Nanobody design against the phosphocarrier protein HPr

Target, bacterial HPr: MKIVTGIVKANNGLTARLSTQIVAEANRFKSKCTIKVMDEEADLKSIMNVMALVVPTGNKFSIIIEGDDEEKAELAFNKLLPEIDLQ

Starting nanobody: EVQLVESGGGLVQPGGSLRLSCAASDYTFSSYVMGWYRQAPGKGREFVAAIKSNGISVYADSVKGRFTISRDNSKNTVYLQMNSLRAEDTAVYYCAAAHRSSITELYWGQGTQVTVSS

Here is the predicted structure of the unmutated complex.
Amino acid sequence: MKIVTGIVKANNGLTARLSTQIVAEANRFKSKCTIKVMDEEADLKSIMNVMALVVPTGNKFSIIIEGDDEEKAELAFNKLLPEIDLQ
Amino acid sequence: EVQLVESGGGLVQPGGSLRLSCAASDYTFSSYVMGWYRQAPGKGREFVAAIKSNGISVYADSVKGRFTISRDNSKNTVYLQMNSLRAEDTAVYYCAAAHRSSITELYWGQGTQVTVSS
Repeated sequence: MKIVTGIVKANNGLTARLSTQIVAEANRFKSKCTIKVMDEEADLKSIMNVMALVVPTGNKFSIIIEGDDEEKAELAFNKLLPEIDLQ
Repeated sequence: EVQLVESGGGLVQPGGSLRLSCAASDYTFSSYVMGWYRQAPGKGREFVAAIKSNGISVYADSVKGRFTISRDNSKNTVYLQMNSLRAEDTAVYYCAAAHRSSITELYWGQGTQVTVSS
């Protein structure tokens, strides 16, 4: 199990556009990916479930990664999140 | 719990258009992200489009510019306008719904067949 943490720095929170990018990254890996914000969570491979989350600017989140390629997925998220203002 | 019923599928020639509708049975319709998936024979379901209650929409690259998702919250209905249809768009189209409290699940309709053939 790997855990990647981030903070929403983007001015409009976790928008649909940003959600598309992070969901696309999650779908590159076989590992299960779950995003958690406070007491809510979503399947990070499901664009519709992620779009249903409300994640304002300044909120912390965690990505929980479990699977055979979890180390590769962890590295990919650590690279992506700063690039899209989610770290 | 929401129930979803699709309609508007049918047979259409390449280059043609269809409009799909999905009626929802839940008066909290505005709380849902609504969307469409499709499944071609022998393949898994693939994402087509989704729309938030505020109208913000996302599309799969394969349909961008040809399909338009919309919703009418007063009628508890989501639509998929499909233009410039191609044979590869042939599939069963499923309405889908996601609620903030639905952790890893989507609610699904029964599907409507779209066939694009000469």

The site centers on a target helix bearing I47, M48, N49, M51 and A52, flanked by helical A16 and a strand carrying E40 and E41. The nanobody surrounds target M48 with V33, Y37, A50, A96 and A98, while its CDR2 reaches A16 and its CDR3 meets the strand. Numbering is sequential along each chain, not an antibody scheme. All structures and binding changes here are predictions, not measurements. Each step mutates the parent sequence, the best design so far.

With I to E at position 56 (CDR2) and I to P at 103 (CDR3), predicted binding comes out stronger than for the parent sequence. Where isoleucine only grazed the target, glutamate lies against A16 and hydrogen bonds to its backbone. Proline keeps the contact with target E41 and the backbone bond to D43, and may stiffen the loop. Both mutations carry forward.

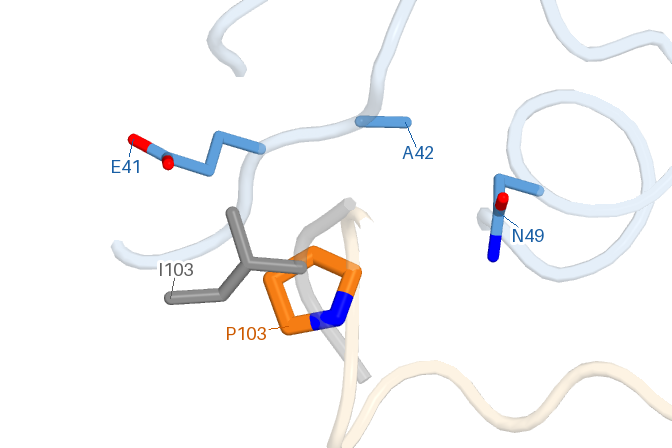
I to P at position 103 beside target E41, A42 and N49, with the old side chain gray, the new one orange and target residues blue. Dashes in these pictures mark polar contacts in a single prediction; the text follows the consensus of the predictions, so the two can differ.

Predicted affinity following A to V at position 98 and T to S at 104, both in CDR3, turns out higher. Valine adds target A52 to alanine's contacts with M48 and N49, plausibly filling spare room. Serine forms a backbone bond with target E41, and binder P103 shifts toward target E40 and L53, though binder R100 loses its salt bridge to E40. Both mutations are kept.

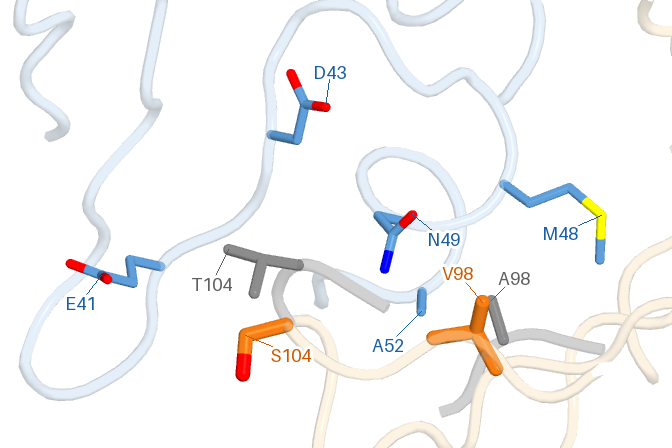
A to V at 98 and T to S at 104, with target E41, D43, M48, N49 and A52.

If the binder takes on S to G at position 101 and S to T at 104, its engagement will likely be impaired. Glycine gives up a faint contact with target E40, and threonine rests on E41 without serine's backbone bond. Binder E105 also loses its bond to target N49. The parent sequence stands.

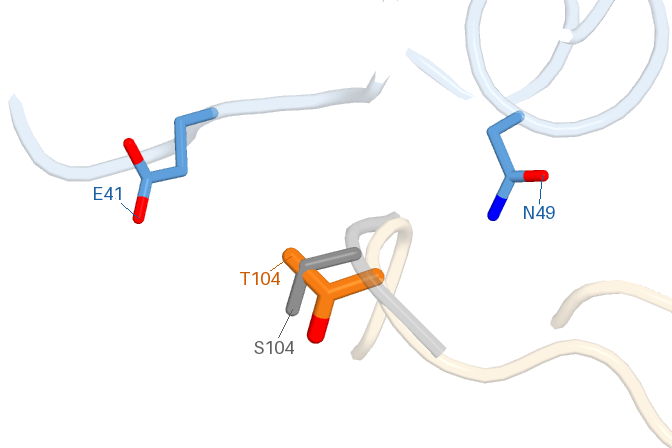
S to T at 104, with target E41 and N49.

V to I at position 33 with G to L at 35, both in CDR1, is likely a major setback. No reliable complex is predicted. Valine sat against target M51 and A52, and glycine at the edge of M48, so larger side chains may crowd the helix.

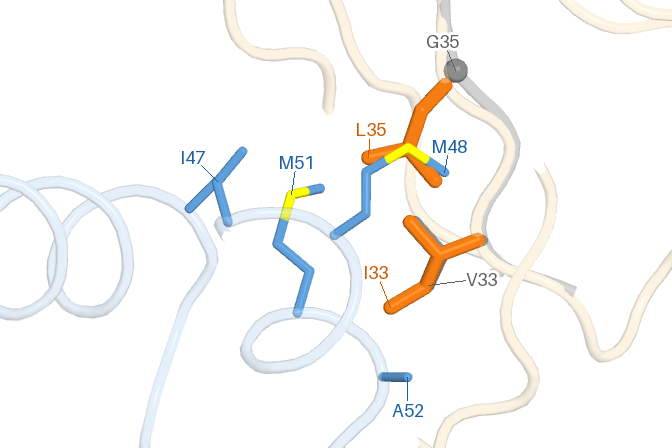
V to I at 33 and G to L at 35, overlaid on the earlier pose with target I47, M48, M51 and A52.

With K to Y at position 52 and V to P at 58, both in CDR2, modelled binding comes out far weaker. Tyrosine keeps lysine's contact with target M51, bonds to its backbone and reaches A16, while proline retains valine's partners. Binder E105 loses its bond to target N49, but the contacts hardly explain so large a drop.

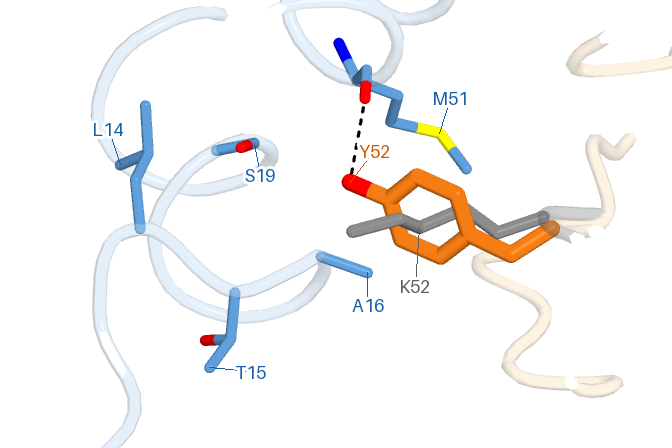
K to Y at 52, with target L14, T15, A16, S19 and M51.

Predicted affinity following E to V at position 56 and S to T at 104 turns out lower. Valine cannot make glutamate's hydrogen bond to target A16, and threonine again forfeits the backbone bond to E41. Either loss could be responsible.

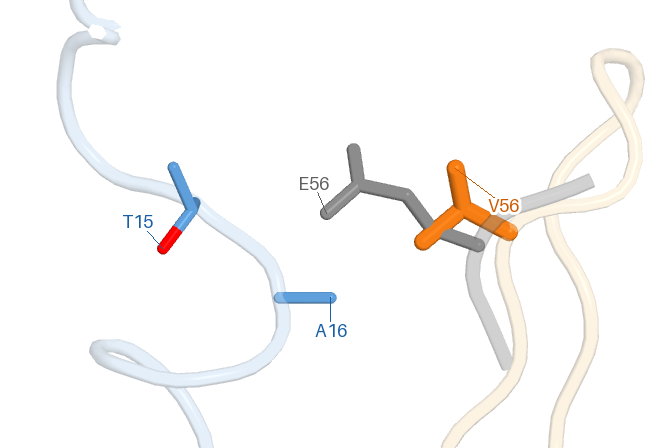
E to V at 56, with target T15 and A16.

If the binder takes on G to A at position 35 and V to I at 98, its engagement will likely be severely impaired. Alanine now presses on target M48, but binder A50 and A96 lose their hold on it, and isoleucine misses target A52. Even small additions may unseat the methionine.

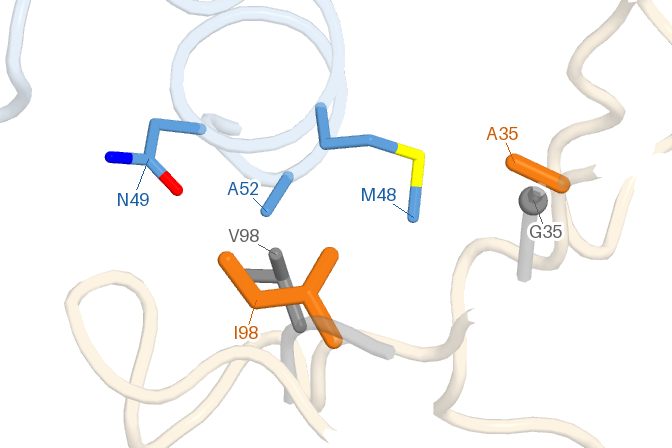
V to I at 98 and G to A at 35, with target M48, N49 and A52.

E to N at position 56 with V to Y at 98 is likely a large step backward. The shorter asparagine loses the bond to target A16. Tyrosine keeps valine's partners, but binder P103 leaves target E40 and L53, suggesting that the ring displaces CDR3. Binder R100 regains its salt bridge without rescuing the design.

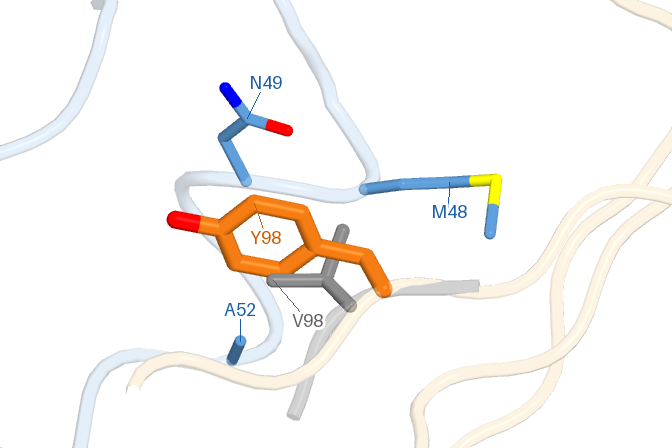
V to Y at 98, with target M48, N49 and A52.

With I to L at position 51, A to F at 97 and L to Y at 106, computed binding comes out much weaker. Tyrosine turns a marginal CDR3 contact into a hydrogen bond with target S46 and packing against M48 and N49. Positions 51 and 97 stay peripheral to the interface, so the cost may lie within the nanobody's own fold.

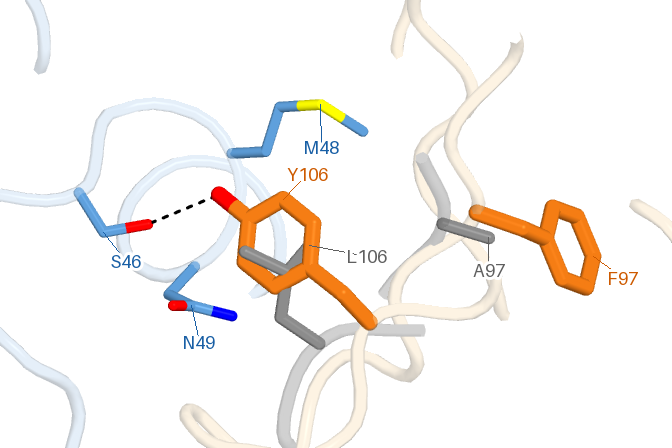
L to Y at 106 and A to F at 97, with target S46, M48 and N49.

Predicted affinity following V to D at position 33 and R to L at 100 turns out far lower, with no dependable pose. Arginine only brushed target A52 and V54. The likelier cause is aspartate, which puts a charge where valine met the nonpolar M51 and A52.

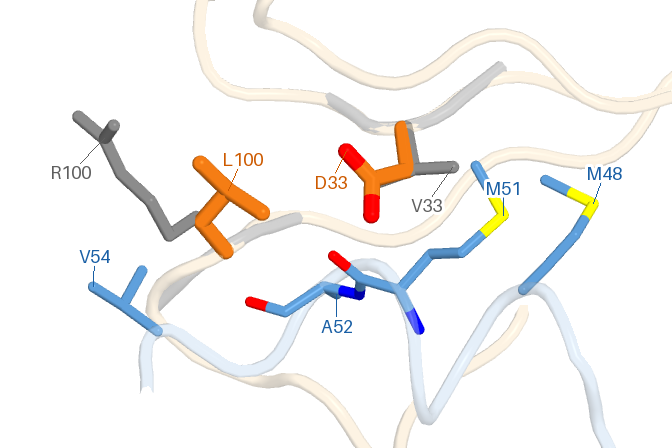
V to D at 33 and R to L at 100, overlaid on the earlier pose with target M48, M51, A52 and V54.

If the binder takes on S to R at position 30, E to R at 105 and L to M at 106, its engagement will likely be enhanced. Flexible methionine settles against target M48, which binder V33 also regains. Binder R30 makes no lasting contact, and R105 gives up the backbone bond to target N49. Fuller enclosure of M48 may help, as may added positive charge against an acidic target. All three carry forward.

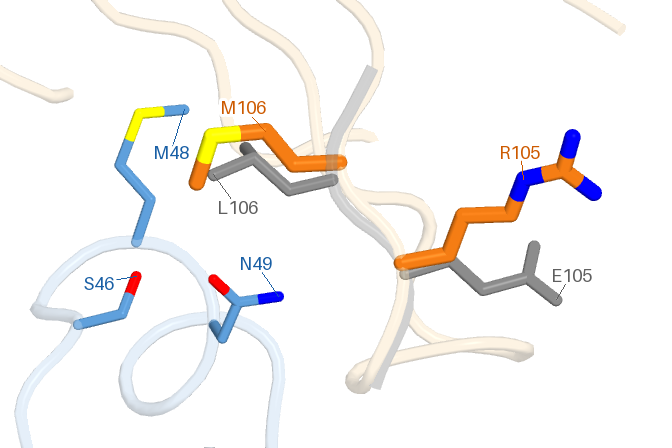
L to M at 106 and E to R at 105, with target S46, M48 and N49.

V to L at position 33 with M to L at 106 is likely a serious setback. Both leucines keep their predecessors' partners, including target M48, although binder V98 loses target N49. The contacts say little about why, so side-chain shape may matter.

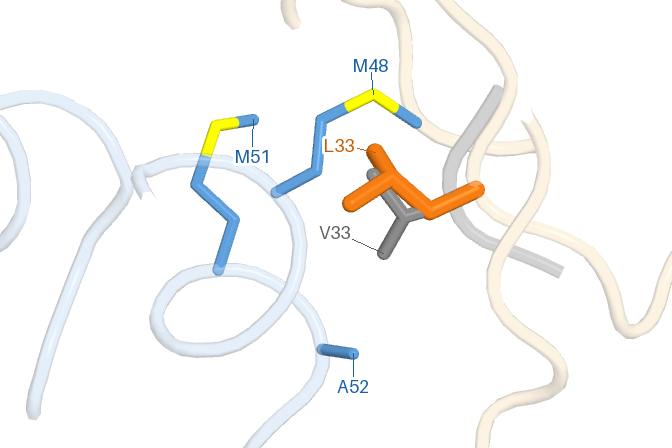
V to L at 33, with target M48, M51 and A52.

With V to Y at position 33, A to F at 50 and K to F at 52, predicted binding comes out far weaker. No credible pose emerges. All three original residues touched target M51, and the aromatic rings probably leave the helix too little room.

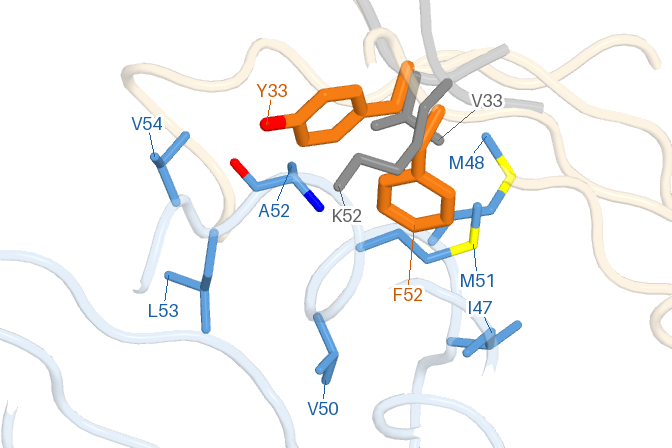
V to Y at 33 and K to F at 52, overlaid on the earlier pose with target I47, M48 and V50 through V54.

Modelled affinity following I to A at position 51 and V to L at 98 turns out much lower. Position 51 remains marginal, and leucine still meets target M48, N49 and A52. However, binder P103 loses target E40, L53 and its backbone bond to N49, again suggesting that bulk at 98 shifts the loop.

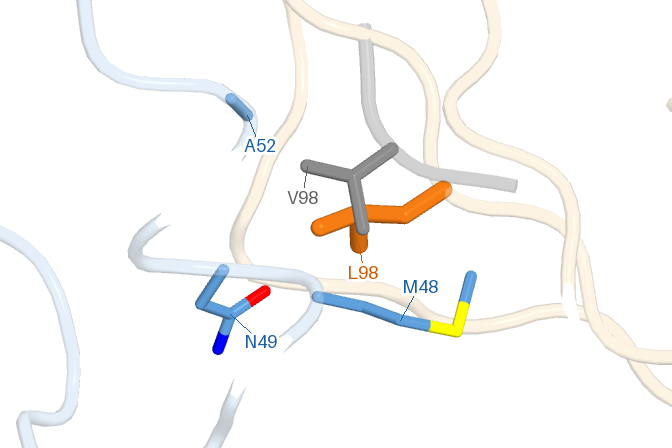
V to L at 98, with target M48, N49 and A52.

If the binder takes on A to Y at position 50, A to E at 96 and V to I at 98, its engagement will likely be badly impaired. The complex cannot be placed with confidence. All three positions lined the hollow for target M48, which presumably suits neither extra bulk nor a buried charge.

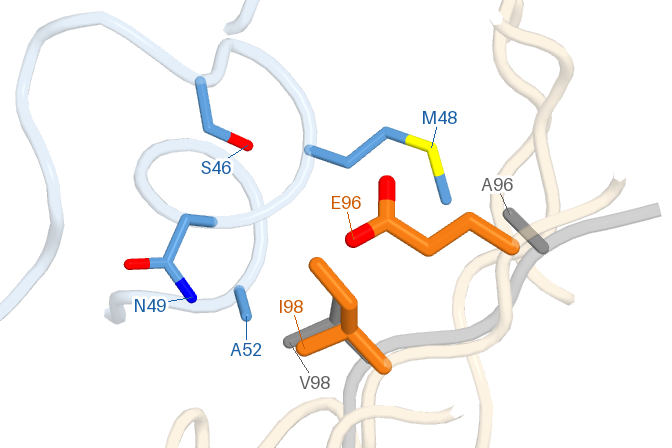
V to I at 98 and A to E at 96, with target S46, M48, N49 and A52.

V to E at position 58 with R to I at 100 is likely a wash. Glutamate trades contact with target M51 for hydrogen bonds to T20 and the R17 backbone, while isoleucine leans on A52 and V54. The new bonds may only repay the cost of shielding a charge from water. Neither mutation is kept.

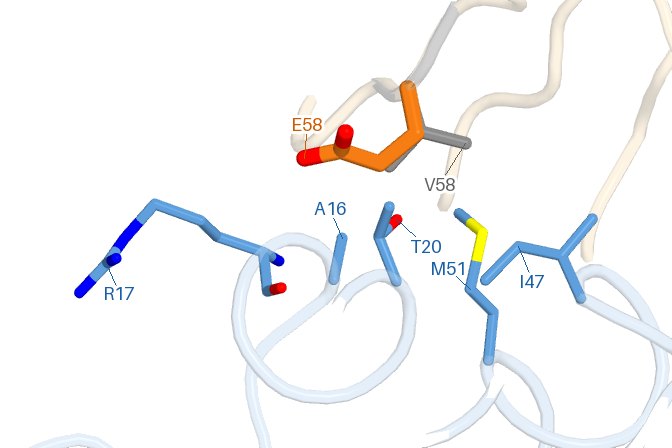
V to E at 58, with target A16, R17, T20, I47 and M51.

With V to M at position 58, V to Y at 98 and P to Y at 103, computed binding comes out far weaker. Methionine adds target T20, and tyrosine at 98 keeps valine's partners. Tyrosine at 103 makes no stable contact, forfeiting proline's hold on target E40, N49 and L53, which may account for part of the drop.

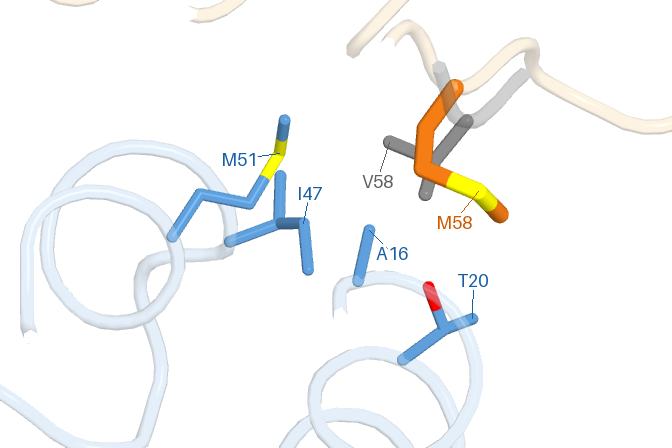
V to M at 58, with target A16, T20, I47 and M51.

Predicted affinity following G to F at position 35, I to L at 51 and R to E at 100 turns out far lower, and no trustworthy pose is found. All three barely reached the target before, but a ring replacing glycine plausibly takes the space target M48 needs.

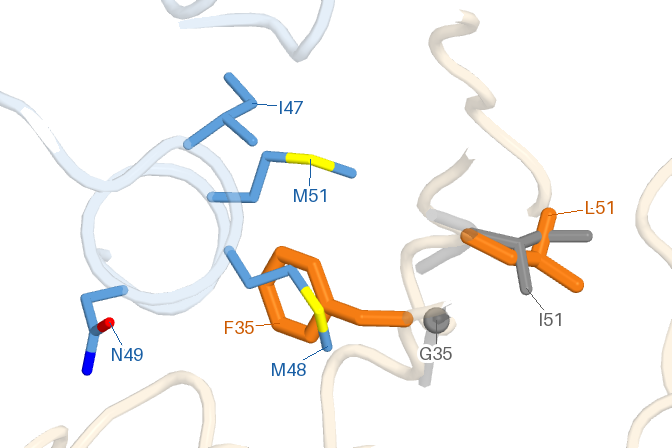
G to F at 35 and I to L at 51, overlaid on the earlier pose with target I47, M48, N49 and M51.

The best design comes from the eleventh step and carries R30, E56, V98, P103, S104, R105 and M106. It has a confidently modelled interface and is predicted to bind far better than the start.

Final nanobody: EVQLVESGGGLVQPGGSLRLSCAASDYTFRSYVMGWYRQAPGKGREFVAAIKSNGESVYADSVKGRFTISRDNSKNTVYLQMNSLRAEDTAVYYCAAVHRSSPSRMYWGQGTQVTVSS

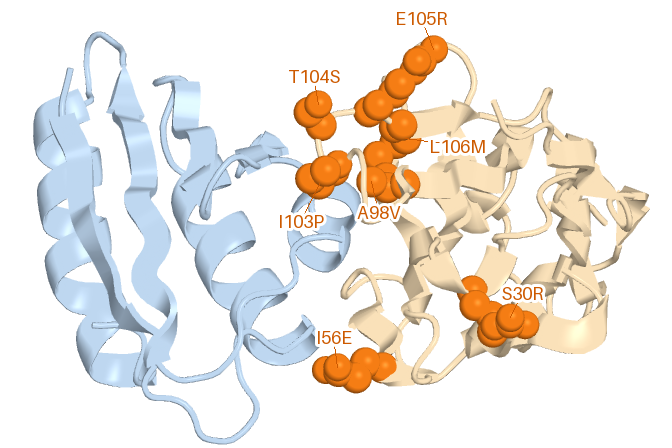
The final complex, with the target pale blue, the binder pale orange and side chains that differ from the start as orange spheres.

The predictions favor a snug, nonpolar hollow around target M48, M51 and A52, built from binder V33, Y37, A50, A96, V98 and M106, with glycine at 35 and F47 against target I47. At the rim, they favor a glutamate at 56 that reaches the target A16 backbone, K52 and V58 against target M51, and P103 and S104 holding CDR3 by the target strand. Positions 58 and 100 appear to tolerate some change.

Since mutations always came in groups, individual roles remain inferences. Still, every design that enlarges 33, 35 or 50, goes beyond valine at 98, or puts a charge at 33 or 96 fares far worse, as does every one that alters I51. The predictions favor preserving the close fit around target M48 over adding contacts with bigger side chains.